Biochemist: The target is the beta-glucoside bgl operon antiterminator from Enterobacterales: MAQTMQSVKMLKDIFNLVQYHFKQQIDTDSINYSRFLVHMQFFLQRLQEGELDGARDSFLLVQVIKAYPDAYRCALLIRDYVKAQLDITLGGNELLWLTVHLVRIAGLDA

The starting minibinder is: MSEAEKLLKEAEKVSNDEIRRIAEKLIELIDSNPKSPATKKKIKKIVKSIVDKIKKKDDEESKKLLVEIVLHLAANGYDPYEIYRILRSFR

Backbone model:
């Protein structure tokens, strides 16, 4: 129960952070918003269950950073937020996952 | 022009025949339906293979194509986190 309330607050904080970073107003009635929320809910749940992928394969991340550095910078802000809230340190695979979904929600791949 | 058609045109810019052929098969597979467990396993194996080959060739066109394929995966409902976790387990 307390965990669920914290997750709701974290989702709202992350969404606001994303909107502020990209200087966008994302329609909260949109399919893109709903998908983002579902993905972030599963992401936060996996982190709290200890399902971190500490893989050191950074090749894909490097390529994504080169292509979408602004989305990666937003992923780092989310990393810092998660560390502050949950004391969980995100690795390269978690940053890759975040960056890909940030590209999608911000429409940078259109 | 569909996103798949845009990706196939980008694949044509890749000079390495093996990488280009693997990328074309992967793009077609991502667009296929249904998203069965068998199809997901094929995609994961092919992604691992193409990443390994692109790392060895260190070819900029192939690297750019790979990023677009990863975004295309996400756009078609394939969770990149799930795919990359499987790659971790096969180290």
């Amino acid at each position: 129960m307390a965990q669920t309330m914290q997750s709701v607050k974290m989702l709202k904080d992350i969404f606001n952070l994303v909107q502020y970073h990209f200087k966008q107003q994302i329609d909260t009635d949109s399919i893109n918003y709903s998908r983002f929320l579902v993905h972030m809910q599963f992401f936060l749940q996996r982190l709290q269950e200890g399902e971190l992928d500490g893989a050191r394969d950074s090749f894909l991340l490097v390529q994504v950073i080169k292509a979408y550095p602004d989305a990666y910078r937003c992923a780092l802000l989310i990393r810092d937020y998660v560390k502050a809230q949950l004391d969980i340190t995100l690795g390269g695979n978690e940053l890759l996952w975040l960056t890909v979904h940030l590209v999608r929600i911000a429409g940078l791949d259109a | 022009m569909s996103e798949a058609e845009k990706l196939l045109k980008e694949a044509e810019k890749v000079s390495n025949d093996e990488i280009r052929r693997i990328a074309e098969k992967l793009i077609e597979l991502i667009d296929s339906n249904p998203k069965s467990p068998a199809t997901k396993k094929k995609i994961k194996k092919i992604v691992k293979s193409i990443v390994d080959k692109i790392k060895k060739k260190d070819d900029e066109e192939s690297k750019k194509l790979l990023v677009e394929i990863v975004l295309h995966l996400a756009a078609n409902g394939y969770d990149p986190y799930e795919i990359y976790r499987i790659l971790r387990s096969f180290r």

Where do they meet?

Structural biologist: On a mostly helical target surface, with nonpolar Phe59, Leu60, Trp97 and Val100, a loop bearing Tyr68, and charged residues such as Arg46 and Arg104. The binder mainly presents helices 4 and 5. All structures and binding effects here are computed estimates, untested by experiment. Substitutions are always in the binder, and each mutant is compared with the baseline, the best design so far.

Biochemist: What does E68D+R91L do?

Structural biologist: Binder Glu68, in helix 4, hydrogen-bonds to target Tyr68, while terminal Arg91 grazes target Arg56 and Asp57. The mutant ranks worse. Leu91 rests against target Ser58, but Asp68 hardly reaches the tyrosine, probably because it is a carbon shorter.

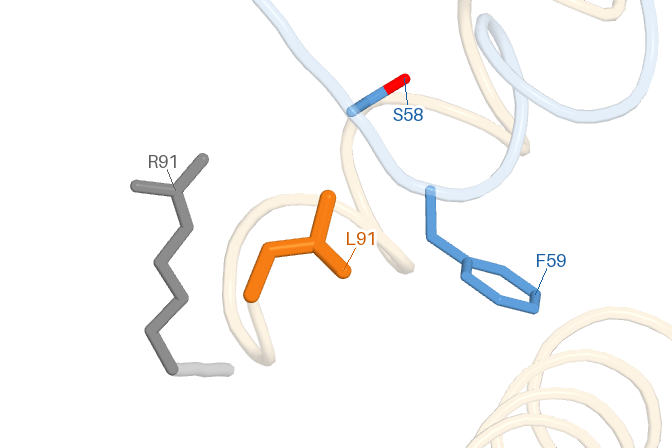
R91L near target Ser58 and Phe59, with the old binder overlaid on the new pose, the old side chain gray, the new orange and target residues blue. Throughout, dashed lines are the polar contacts of just the one model drawn; the text follows the consensus of the predictions, so the two can differ.

Biochemist: And K63E+A75E+Y84I+R88F?

Structural biologist: In helix 4, Lys63 lies against target Phe59 and Gln63, and Ala75 skims Arg104. Further along, Tyr84 contacts target Leu96, and Arg88 forms a salt bridge with Asp53. This ranks far worse. No reliable pose emerges, so removing the salt bridge is only one possible cause.

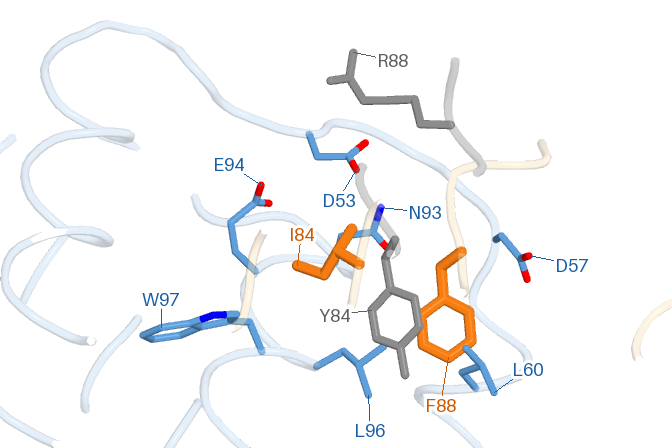
Y84I and R88F overlaid on the earlier pose, near target Asp53, Asn93, Leu96 and Trp97.

Biochemist: What about L7M+K63Y+L71I+A75G?

Structural biologist: Leu7 has no steady target contact. Lys63 sits near the target's like-charged Lys66, Leu71 in helix 4 meets target Tyr68, Val100 and Val103, and Ala75 brushes Arg104. The combination is expected to enhance affinity and becomes the baseline. The pose shifts: Tyr63 retains target Phe59 and Gln63, Ile71 trades Val100 for Arg104, and binder Tyr84 gains a hydrogen bond to Asn93. Replacing a repelled charge with an aromatic ring plausibly helps, though no substitution is isolated.

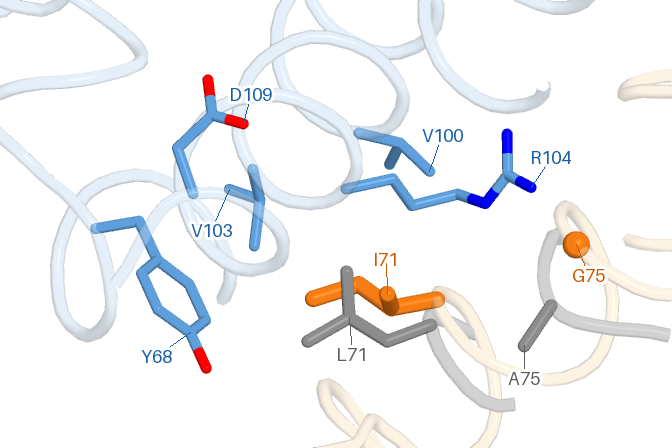
L71I and A75G with target Tyr68, Val100, Val103, Arg104 and Asp109.

Biochemist: How does Y84I+R91A fare?

Structural biologist: Tyr84, in helix 5, has that bond to target Asn93 and leans on Leu96; Arg91 lightly touches Ser58 and Phe59. We expect a much weaker binder. Ile84 contacts both of Tyr84's partners but has no hydroxyl to offer. The pose moves, and binder Glu68 loses its hydrogen bond too, so lost polar contacts may be responsible.

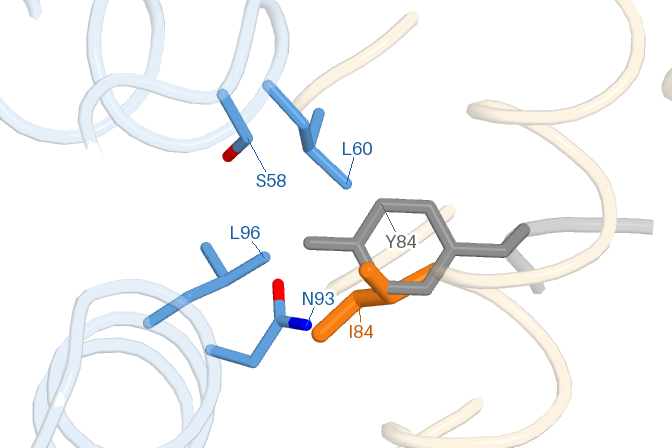
Y84I beside target Ser58, Leu60, Asn93 and Leu96.

Biochemist: And I43M+Y81R?

Structural biologist: Neither Ile43 in helix 3 nor Tyr81 in helix 5 steadily contacts the target in this baseline. The pair ranks worse. The replacements make no steady contact either, but binder Glu68 loses its bond to target Tyr68, suggesting an indirect effect.

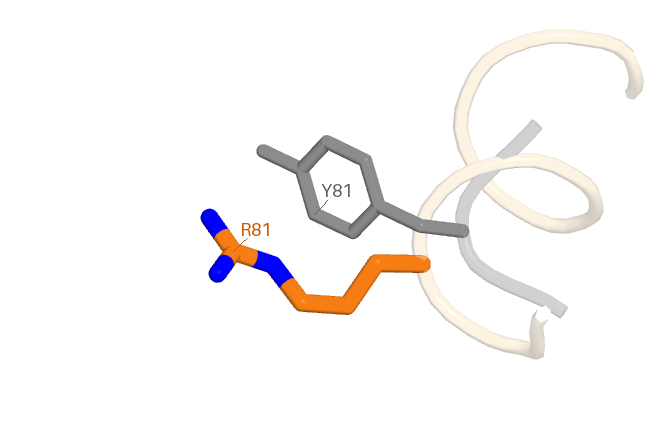
Y81R, with no target residue close enough to draw.

Biochemist: What happens with L8E+Y81R?

Structural biologist: Leu8, in helix 1, lacks a stable target contact, like Tyr81. These substitutions are expected to reduce affinity. Arg81 just brushes target Glu51, and binder Ile71 picks up Val100. The contacts don't explain the decline.

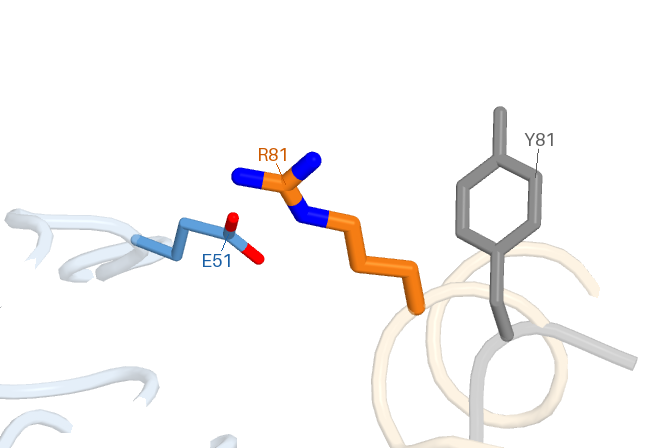
Y81R near target Glu51.

Biochemist: And K9R+E12P+Y81R?

Structural biologist: Lys9 in helix 1, Glu12 in the following loop and Tyr81 all lack steady target contacts. This mutant ranks better and is the new baseline. The new residues stay off the interface, but binder His72 gains a hydrogen bond to target Asp109. Proline might help by stiffening the loop. Arg81 appears in both better and worse mutants, so its own contribution is unclear.

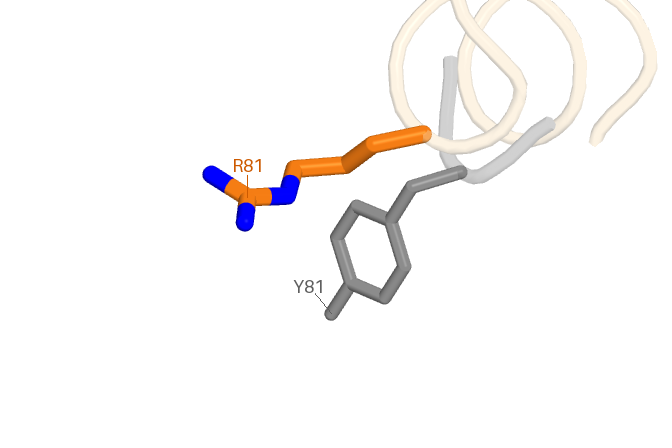
Y81R, without any target residue near enough to show.

Biochemist: What does K55E+P80R do?

Structural biologist: Lys55, in helix 3, no longer holds a target contact, and Pro80, at the start of helix 5, rests on target Trp97. The prediction is a stronger binder, so both substitutions carry forward. Arg80 keeps the tryptophan contact and adds a salt bridge to target Glu94, which probably outweighs repulsion from nearby Arg46. Glu55 makes no steady contact but could contribute indirectly.

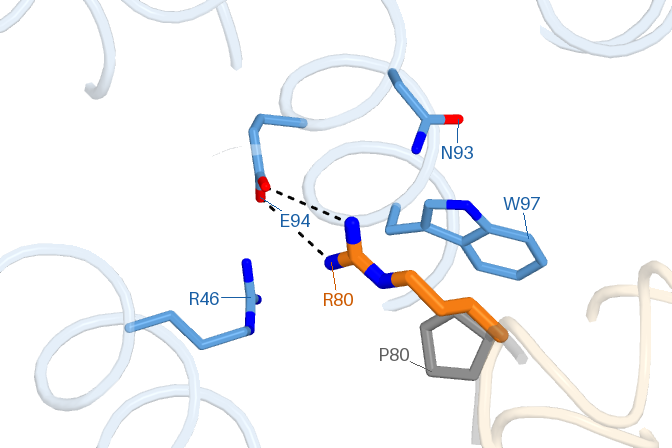
P80R among target Arg46, Asn93, Glu94 and Trp97.

Biochemist: How about H72A+N76D+R80L+R88A?

Structural biologist: His72, in helix 4, now hydrogen-bonds to target Arg104 and Asp109, and Asn76 skims Arg35 and Arg104. Arg80 bridges to target Glu94, while Arg88 has no steady partner. The mutant ranks far worse. In a shifted pose, Leu80 meets target Trp97, Val100 and His101, but the salt bridge and the histidine's bonds disappear. Nonpolar packing apparently cannot replace them.

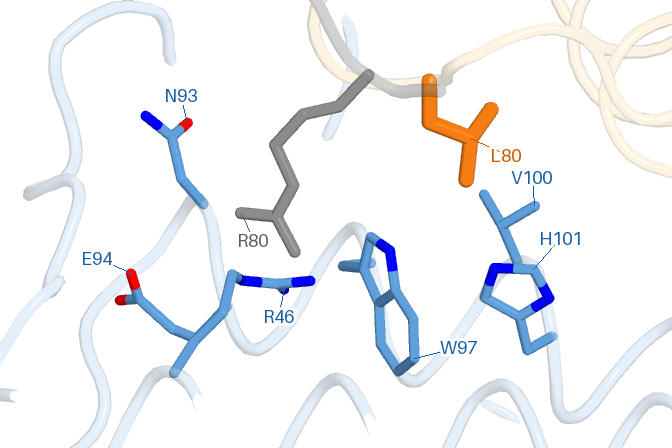
R80L with target Arg46, Glu94, Trp97, Val100 and His101.

Biochemist: And Y63N+V70T+R80Q+I83L?

Structural biologist: Tyr63 lies against target Phe59 and Gln63, and Val70, also in helix 4, against Leu60 and Trp97. Arg80 and Ile83 both touch that tryptophan. A large reduction in affinity is expected. Asn63 adds a hydrogen bond to target Gln63, but the pose shifts, Gln80 cannot form a salt bridge, and Thr70, Leu83 and binder Tyr84 largely let go of Trp97. Loosening that cluster is a likely cost.

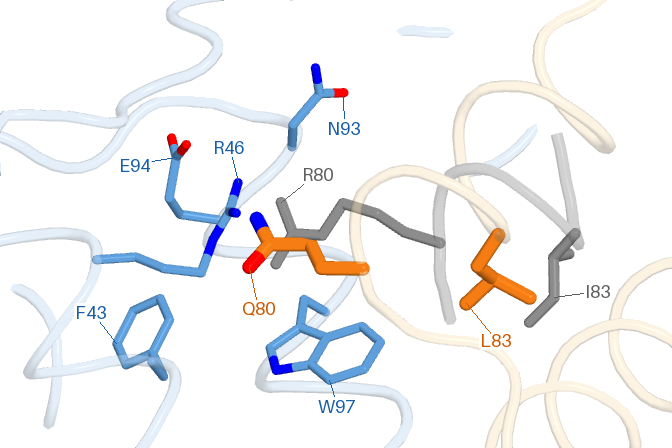
R80Q and I83L near target Phe43, Arg46, Glu94 and Trp97.

Biochemist: What about E68S+A74D+R80Q+L87I?

Structural biologist: Glu68 bonds to target Tyr68, and Arg80 pairs with Glu94. Ala74 grazes target His39, Trp97, Val100 and His101, and Leu87 grazes Leu60. This is expected to be a much weaker binder. The pose moves and Ile87 reaches target Phe59, but Ser68 and Gln80 lose their predecessors' polar links. Asp74 also puts a charge beside nonpolar side chains, which may add a penalty.

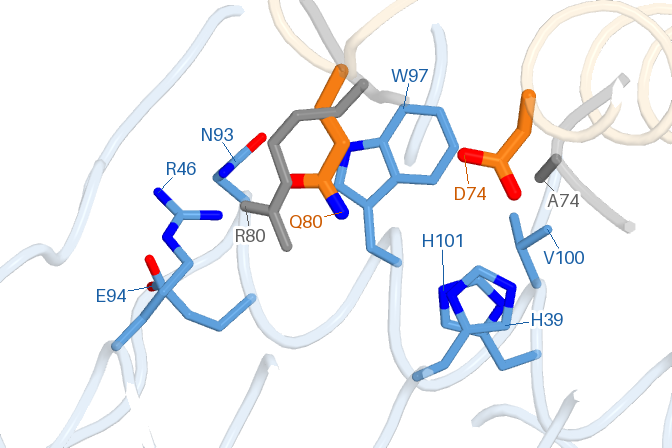
R80Q and A74D with target His39, Glu94, Trp97, Val100 and His101.

Biochemist: How does Y63F+L66M+E68M+I83A compare?

Structural biologist: Tyr63 contacts target Phe59 and Gln63, Leu66 brushes Leu60, Glu68 holds Tyr68, and Ile83 sits on Trp97. It ranks far below the baseline. The model finds no dependable pose. Methionine lacks glutamate's carboxylate and alanine would cover less of the tryptophan, but those explanations are conjecture.

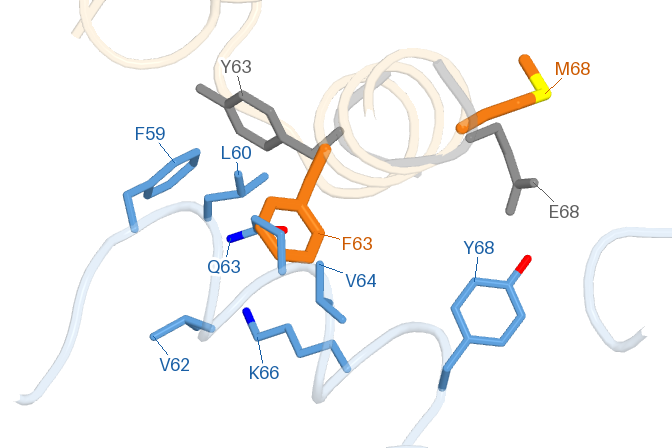
Y63F and E68M overlaid on the earlier pose, near target Phe59, Gln63, Lys66 and Tyr68.

Biochemist: And G77E+Y84I?

Structural biologist: Gly77, in the loop between helices 4 and 5, has no steady target contact. Tyr84 now packs against and hydrogen-bonds to target Asn93 and Trp97. Affinity is expected to fall sharply. Ile84 keeps only the packing on Trp97. Every mutant with Ile84 ranks far worse, which suggests the tyrosine matters, although replacing glycine could also strain the loop.

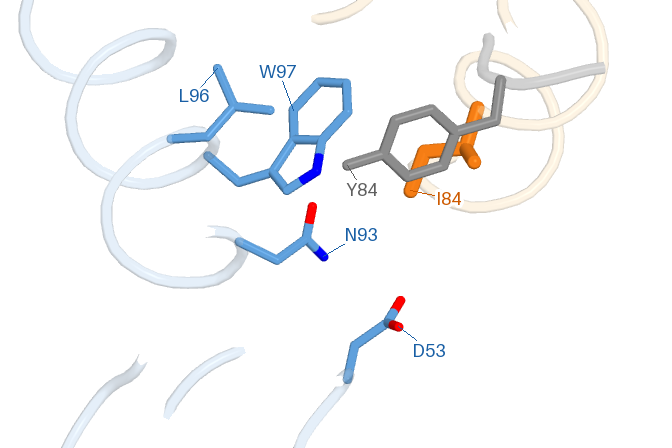
Y84I near target Asp53, Asn93, Leu96 and Trp97.

Biochemist: What does Y63R+R80L+F90L do?

Structural biologist: Tyr63 and Phe90, near the binder's end, both contact target Phe59, and Arg80 pairs with Glu94. The mutant ranks much worse. The pose shifts, and Arg63 hydrogen-bonds to target Gln63 but sits near positive Lys66. Neither it nor Leu90 holds Phe59, and Leu80 packs without a salt bridge. Less favorable charge pairing at both 63 and 80 may be the cause.

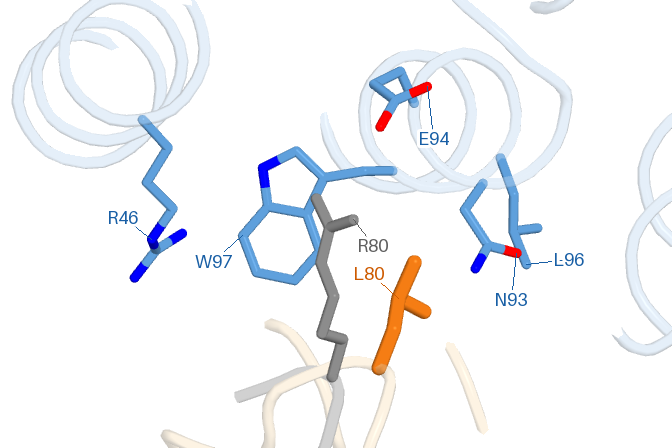
R80L beside target Asn93, Glu94, Leu96 and Trp97.

Biochemist: And D31I+Y63L+A74V+G75L?

Structural biologist: Asp31, in helix 2, skims target Arg104, and Tyr63 rests on Phe59 and Gln63. Ala74 lightly touches the target around Trp97, as Gly75 does at Arg35 and Arg104. A far weaker binder is expected. No trustworthy pose is found. Larger side chains at 74 and 75 might crowd the interface, but that is a guess.

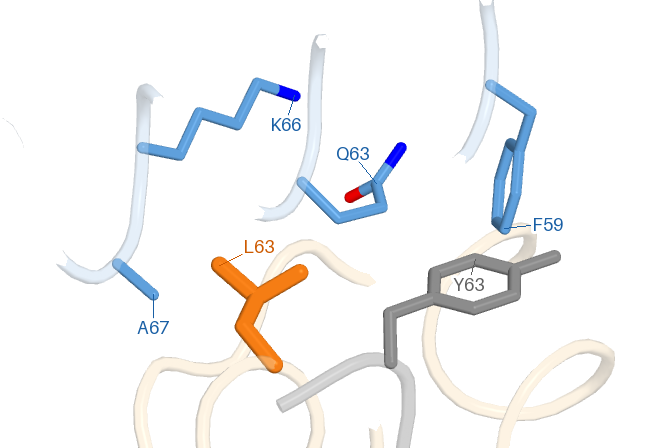
Y63L with target Phe59, Gln63, Lys66 and Ala67.

Biochemist: How about I71V+I83F+L87M+F90I?

Structural biologist: Ile71 contacts target Tyr68, Val103, Arg104 and Asp109. Ile83 rests on target Trp97, Leu87 grazes Leu60, and Phe90 meets Phe59. This ranks far worse. Phe83 extends to target Leu96 and Val100, and Met87 settles on Leu60, yet Val71 and binder Glu68 both lose Tyr68, and Ile90 leaves Phe59. The added packing seemingly fails to make up for those losses.

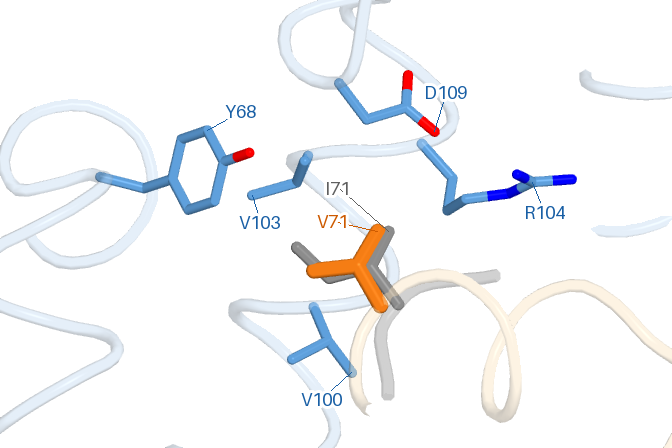
I71V among target Tyr68, Val100, Val103, Arg104 and Asp109.

Biochemist: Which design is best overall?

Structural biologist: The one carrying L7M+K9R+E12P+K55E+K63Y+L71I+A75G+P80R+Y81R. It ranks far better than the start, with a confidently predicted interface: MSEAEKMLREAPKVSNDEIRRIAEKLIELIDSNPKSPATKKKIKKIVKSIVDKIEKKDDEESYKLLVEIVIHLAGNGYDRREIYRILRSFR

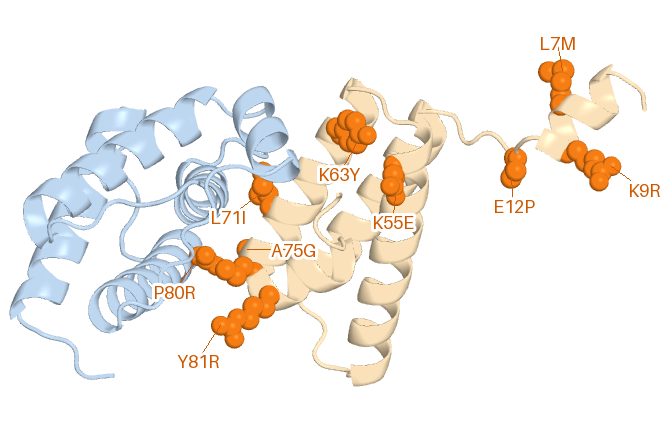
The final complex, with the target pale blue, the binder pale orange and side chains differing from the start as orange spheres.

Biochemist: So what does this target want from a binder?

Structural biologist: The predictions favor nonpolar packing secured by well-placed polar groups. Binder Val70 and Ile83 cover target Trp97, aromatic Tyr63 and Phe90 meet Phe59, and Val67 and Ile71 lie against Tyr68. Around them, the favored binder has a glutamate at 68 long enough to reach target Tyr68, a histidine at 72 bonding to Arg104 and Asp109, an arginine at 80 pairing with Glu94, and a tyrosine at 84 bonding to Asn93 and Trp97.

The predictions argue against trading those polar groups for shorter or purely nonpolar side chains, placing positive charge near target Lys66, and, more tentatively, enlarging binder positions 74 and 75. Because the substitutions come in groups, each single-position preference remains an inference.